# A helical minibinder on the strands of a DUF1918 protein

The binder covers a patch of beta strands and adjoining loops on a DUF1918 domain-containing protein from Actinomycetota. This surface mixes nonpolar side chains and threonines with charged groups, many of them arginines.

Target sequence: MTAQVGDKIIVESERAGQPGREGEVEEVVHDDPPRYRVRWTDGRTTIFAPTAGVARIEPKKRKKAKTAS

Starting binder sequence: SSMLVRIIIRIQRLADGIEDNEKLQFVILDGIDILIKLAKSKDGKALLRKKRYILRQIRNANISEKNRKDLIIEIDKLKNYVYRKYAQ

The 88-residue minibinder meets this surface with two helices. Helix 1 lies across the target's Val11, Glu14, Arg21, Thr46 and Val54, while helix 2 covers its Arg35 and Ile47. Both reach the target loop bearing Ala49 and Thr51.

All structures and effects described here come from computation, not measurement. Each step alters the baseline, meaning the best design so far, and is compared with it.

## 1. I8M

Following I8M, the binder is predicted to bind the target less tightly. Ile8, in helix 1, rests against the target's Thr51 and Val54, whereas the methionine variant cannot be placed reliably. A longer, more flexible side chain may fit this patch less well than branched isoleucine. Ile8 stays.

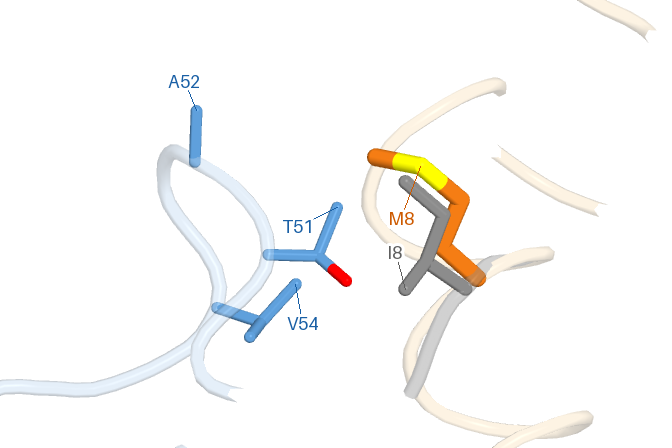
I8M beside target Thr51, Ala52 and Val54, with the old side chain in gray, the new one in orange and target residues in blue. The close-ups each come from a single predicted structure, whose polar contacts are dashed; a bond that most other predictions lack is treated as absent in the text.

## 2. E19A/I36L

Carrying E19A/I36L, the binder is expected to attach more firmly. Its loop residue Glu19 forms a salt bridge with target Arg44, while Ala19 makes no lasting contact. Position 36, in helix 2, only grazes target Thr51 with either side chain. Elsewhere, the backbone of binder Leu29 gains a hydrogen bond to target Arg35. The loop salt bridge appears dispensable, but neither replacement can be credited alone. Both enter the baseline.

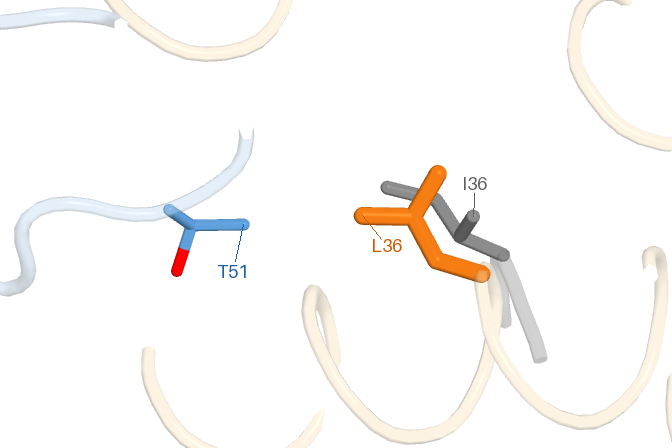
I36L beside target Thr51.

## 3. Q12I

For this binder, Q12I greatly hinders predicted binding. Gln12, in helix 1, lies against the target's Phe48 and Ala49 and hydrogen-bonds to the Ala49 backbone. With isoleucine, no dependable bound arrangement emerges. A hydrocarbon side chain cannot supply that hydrogen bond, which plausibly explains the loss. Gln12 is retained.

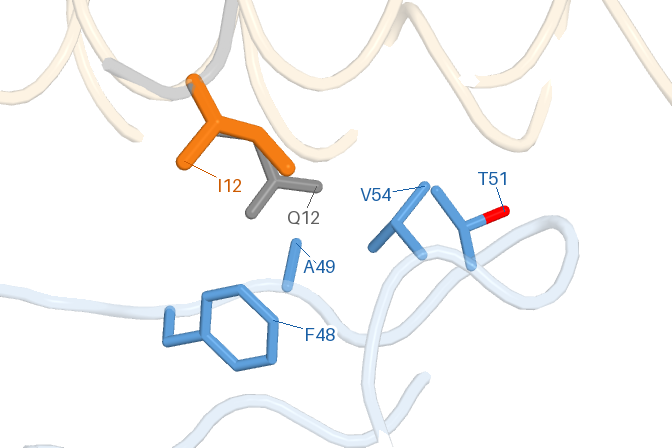
Q12I among target Phe48, Ala49, Thr51 and Val54.

## 4. Q12V

Following Q12V, the modelled binder holds the target far less tightly. Its placement is again uncertain. Valine lacks the amide that Gln12 offers to the backbone of target Ala49, and it is smaller than isoleucine, so excess bulk alone is an unlikely explanation. The baseline is unchanged.

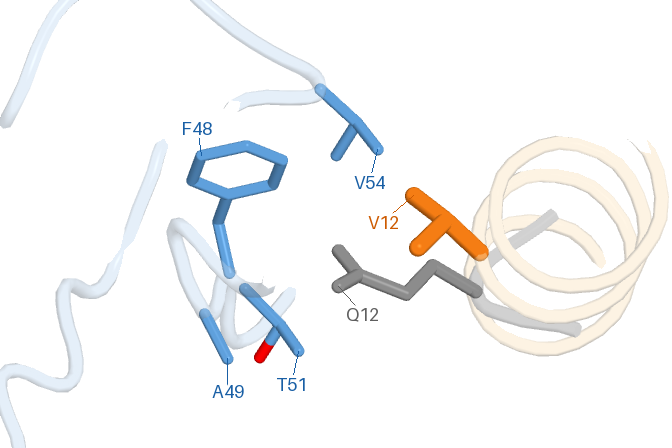
Q12V among target Phe48, Ala49, Thr51 and Val54.

## 5. L36E

Carrying L36E, the binder is predicted to attach less firmly. Binder Leu36 merely brushes target Thr51, and glutamate finds no stable partner on the target. So small a change in contact hardly explains the result, although a charge here might disturb the binder's own packing. Leu36 stays.

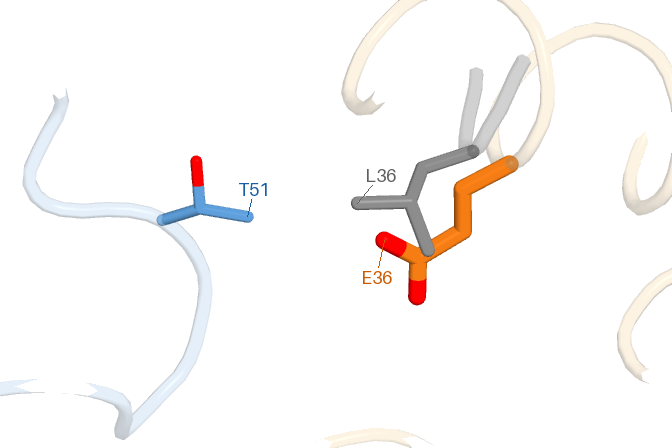
L36E beside target Thr51.

## 6. Q12H

Q12H is expected to hinder binding severely. The fit of binder Gln12 against target Phe48 and Ala49 gives way to a poorly defined complex. Histidine can form hydrogen bonds, but its ring presents them with a different reach and direction. Together with the isoleucine and valine results, this suggests that the site needs both glutamine's polarity and its shape. The replacement is dropped.

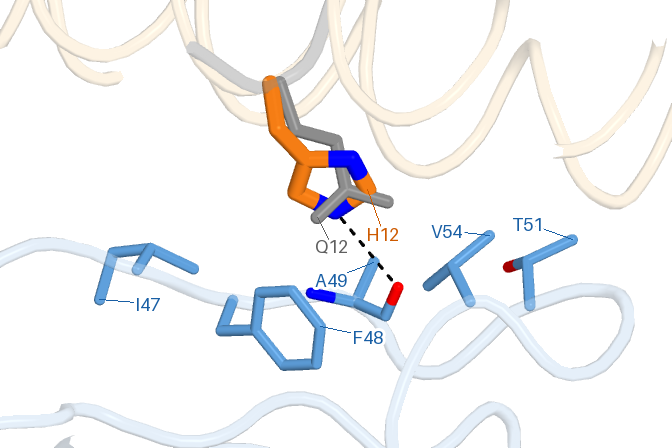
Q12H among target Ile47, Phe48, Ala49, Thr51 and Val54.

## 7. D33Q

Following D33Q, the binder is predicted to bind far less tightly. Asp33, in helix 2, forms a salt bridge with target Arg35 and a hydrogen bond with target Thr51. The variant yields no trustworthy bound structure. Glutamine is neutral and longer, so it forfeits the charge pairing and may also be misaligned with the threonine. Asp33 is kept.

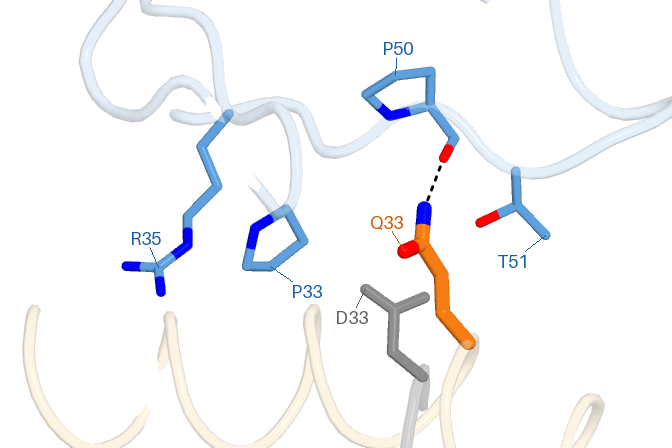
D33Q near target Pro33, Arg35, Pro50 and Thr51.

## 8. L29V

Carrying L29V, the binder is expected to attach far more firmly. Leu29, in helix 2, touches the target's Ile47 and Ala49, and its backbone hydrogen-bonds to Arg35. Valine instead sits against Arg35 and Ala49.

Other residues of the helix also engage: binder Glu22 now meets target Ile47, and binder Gln25 meets target Thr46 and hydrogen-bonds to the Ile47 backbone. The shorter side chain probably lets helix 2 settle more closely onto the strand. Val29 enters the baseline.

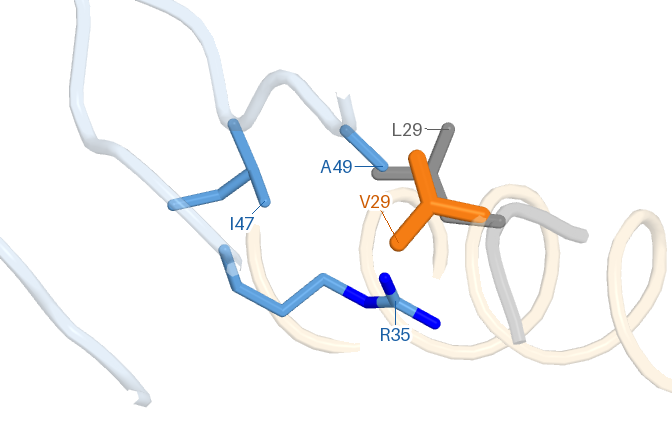
L29V among target Arg35, Ile47 and Ala49.

## 9. I8Q

For this binder, I8Q greatly hinders computed binding. Glutamine still touches target Val54, as Ile8 does, but its neighbours shift. Binder Ile9 loses Val54, and the hydrogen bond from binder Gln12 moves from the backbone of target Ala49 to that of Ile47. In helix 2, Val29 trades target Arg35 for Ile47, while Asp30 gains packing against Arg35. A polar amide seems a poor partner for valine and may alter how the helices sit. Ile8 remains.

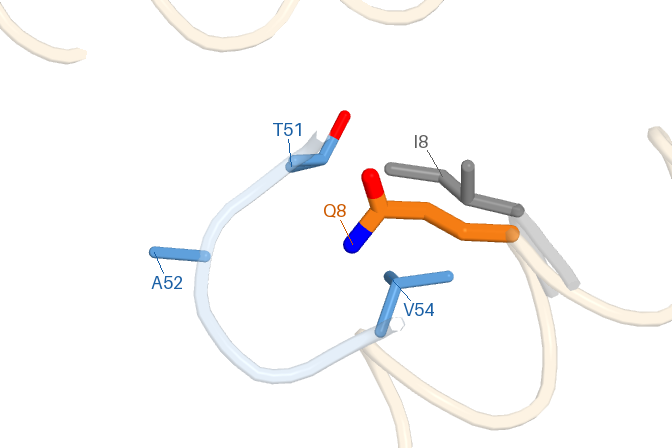
I8Q beside target Thr51, Ala52 and Val54.

## 10. Q25D

Following Q25D, the binder is predicted to bind much less tightly. Gln25, in helix 2, lies against the target's Thr46 and Ile47 and hydrogen-bonds to the Ile47 backbone. The aspartate variant has no reliable placement. Aspartate is shorter and, when charged, has no side-chain hydrogen to donate, so it probably cannot engage the strand in the same way. Gln25 is retained.

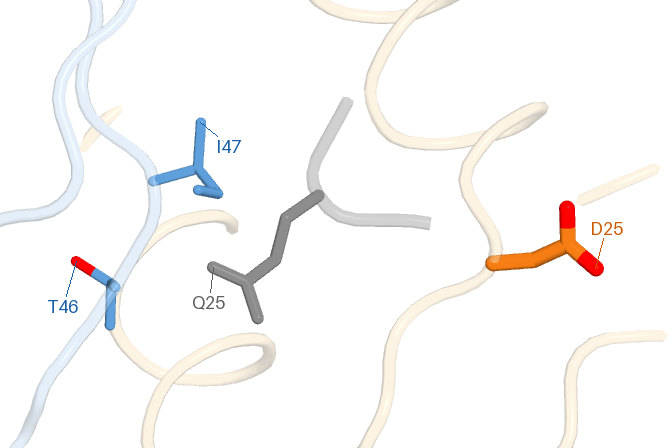
Q25D beside target Thr46 and Ile47, with the variant laid onto the earlier design's pose.

## 11. D16E/V29L

Carrying D16E/V29L, the modelled binder attaches far less firmly. Asp16, in helix 1, pairs with target Arg21, lies near the like-charged Asp42 and hydrogen-bonds through its own backbone to Arg44. Glu16 keeps the salt bridge but otherwise turns to target Thr46, with packing and a hydrogen bond.

Binder Leu29 keeps target Ala49 but loses Arg35. Binder Glu22 also parts from target Arg37 and Ile47, and binder Gln12 from target Phe48. Reversing step 8 could account for the decline, leaving the effect of D16E unresolved. Neither replacement is kept.

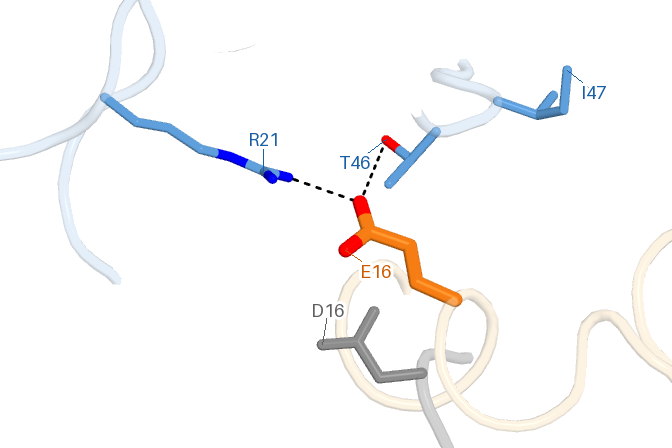
D16E near target Arg21, Thr46 and Ile47, with the old binder laid onto the new pose.

## 12. I9N/Q12R

I9N/Q12R is predicted to hinder binding severely. In the baseline, Ile9 of helix 1 contacts target Val11, Glu14 and Val54, while Gln12 meets target Phe48 and the Ala49 backbone. The variant's contacts are too uncertain to describe. Asparagine brings polarity to a largely nonpolar patch, and arginine adds length and charge at a position already shown to be sensitive. Either or both could be responsible, and the baseline stands.

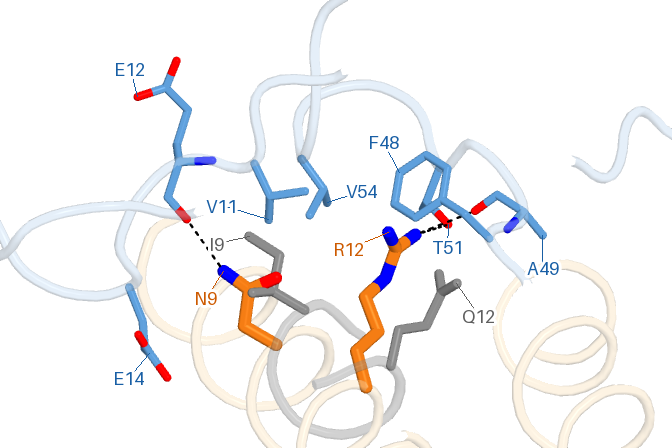
I9N/Q12R among target Val11, Glu14, Phe48, Ala49 and Val54.

## 13. I8V

Following I8V, the binder is expected to bind far less tightly. Val8 keeps the contact with target Val54 and adds Thr51. Binder Leu4 reaches target Ala52, while binder Val29 leaves target Arg35 for Ile47 and Phe48. These contacts do not readily explain so large a loss. Since methionine and glutamine also fall short, position 8 seems to need isoleucine's particular size and shape, and Ile8 stays.

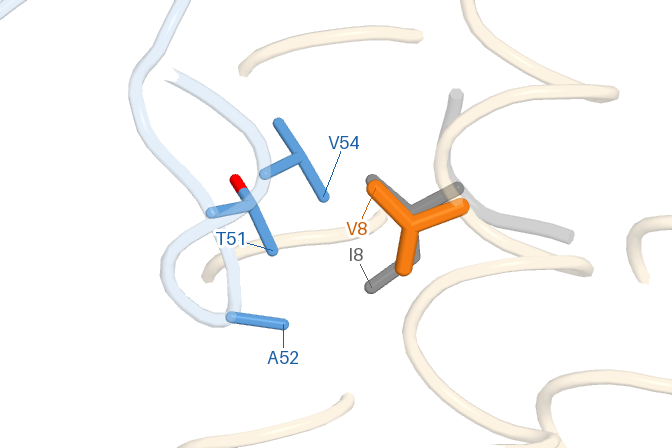
I8V beside target Thr51, Ala52 and Val54.

## 14. R6M

Carrying R6M, the binder is predicted to attach with about equal firmness. Arg6, in helix 1, leans on target Glu14 without forming a salt bridge, and methionine does likewise. A long side chain appears to serve here with or without a positive charge. The baseline keeps Arg6.

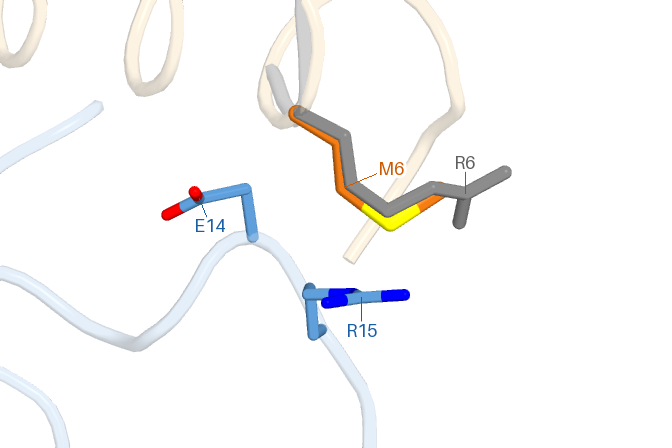
R6M beside target Glu14 and Arg15.

## 15. Q25I/D33Q

For this binder, Q25I/D33Q greatly hinders predicted binding. Helix 2 loses both the amide that bonds to the backbone of target Ile47 and the carboxylate that engages target Arg35 and Thr51. No convincing bound orientation results. Because D33Q alone is very damaging in step 7, the share due to Q25I cannot be judged. Both replacements are set aside.

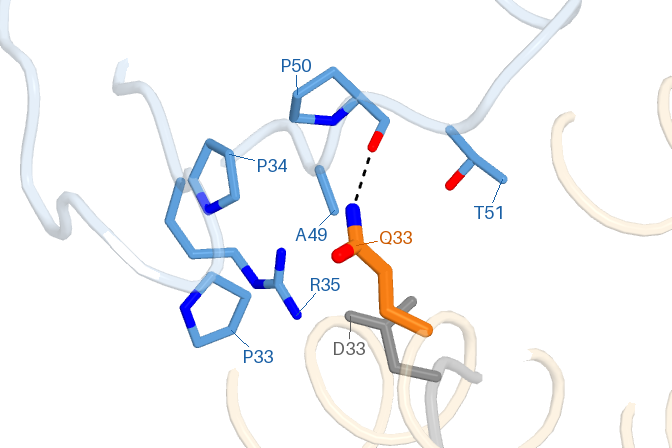
D33Q near target Pro33, Arg35, Ala49 and Thr51.

## 16. E22N

Following E22N, the binder is expected to bind about as tightly as the baseline. Glu22, in helix 2, forms a salt bridge with target Arg37 and touches Ile47, whereas asparagine makes no persistent contact.

Elsewhere, binder Leu4, Ile8 and Val29 gain contact with target Ala52, Thr51 and Phe48, respectively. Binder Gln25, Phe26 and Val29 lose their respective packing against the target's Thr46, Val29 and Arg35. The changes may offset one another, or the salt bridge may contribute little. Glu22 remains.

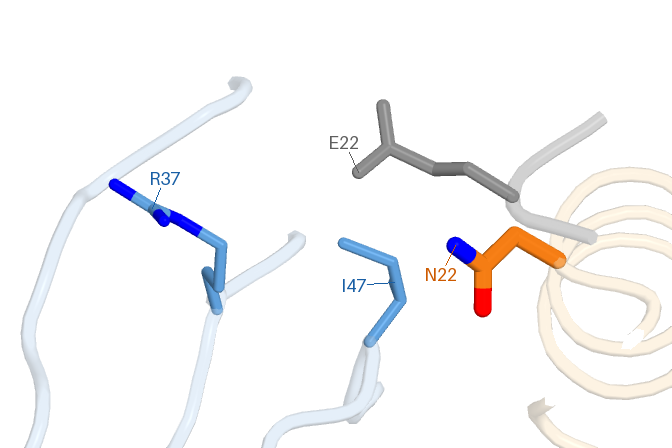
E22N beside target Arg37 and Ile47.

## 17. D30E

Carrying D30E, the binder is predicted to attach far less firmly. Asp30, in helix 2, joins Asp33 in pairing with target Arg35, but the glutamate variant cannot be positioned with any assurance. The charge is unchanged, so the extra methylene probably misplaces the carboxylate or crowds the site. Asp30 is kept.

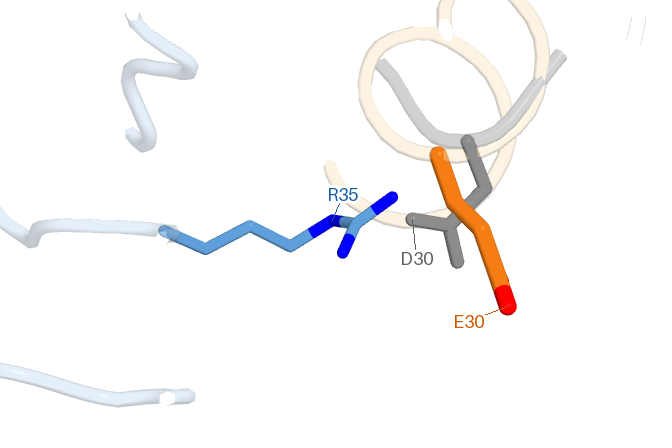
D30E beside target Arg35.

## 18. A15F

For this binder, A15F helps predicted binding. Both alanine and phenylalanine at this helix 1 position rest against target Thr46. Binder Asp16 gains packing against target Arg44, while binder Gln25 gives up its contact with Thr46. The aromatic ring plausibly covers more of the strand than a methyl group can. Phe15 enters the baseline.

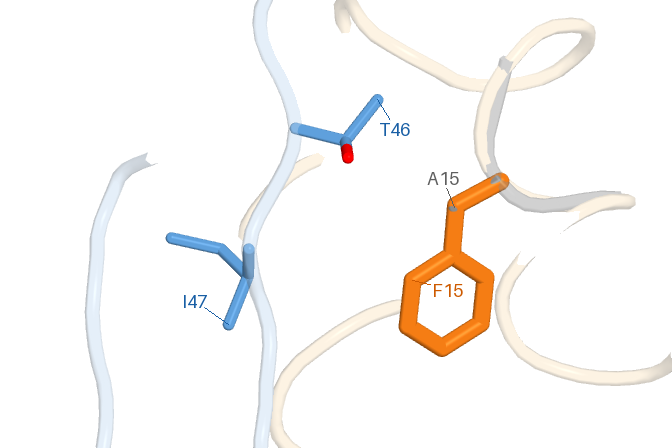
A15F beside target Thr46 and Ile47.

## The resulting design

The best design carries A15F/E19A/L29V/I36L. It is predicted to bind far more tightly than the starting design, and its interface is modelled with confidence.

Final binder sequence: SSMLVRIIIRIQRLFDGIADNEKLQFVIVDGIDILLKLAKSKDGKALLRKKRYILRQIRNANISEKNRKDLIIEIDKLKNYVYRKYAQ

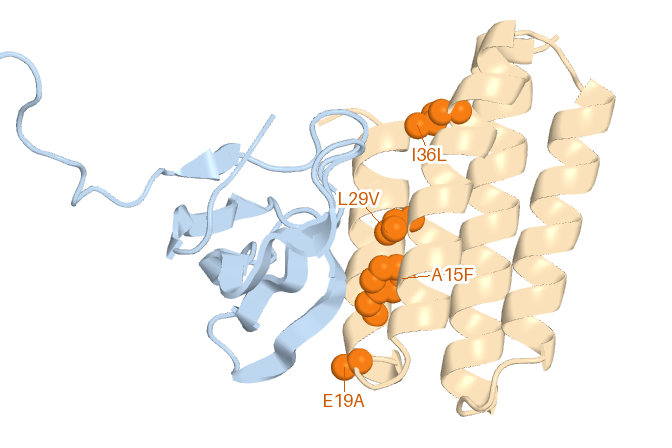
The whole final complex, with the target in pale blue, the binder in pale orange and the side chains of A15F/E19A/L29V/I36L as orange spheres.

## What this target wants from a binder

On helix 1, the predictions favor isoleucine at position 8 against target Val54, glutamine at 12 to reach the backbone of target Ala49, and phenylalanine over alanine at 15 against target Thr46. The best design also keeps Ile9 on target Val11 and Val54, and Asp16 paired with target Arg21, although neither is tested alone.

On helix 2, they favor glutamine at position 25 for the backbone of target Ile47, compact valine at 29, and aspartates at 30 and 33 around target Arg35. Other charges seem to matter less: positions 6 and 22 tolerate the neutral residues tried, and the salt bridge from position 19 can be given up, at least alongside I36L.

The predictions argue against leucine at binder position 29, aspartate at 25, glutamate at 36, and every replacement tried at 8 and 12. They also disfavor lengthening Asp30 or exchanging Asp33 for a neutral amide. At the center of this interface, chemical similarity is an unsafe guide, since a single carbon more or less can greatly change predicted binding.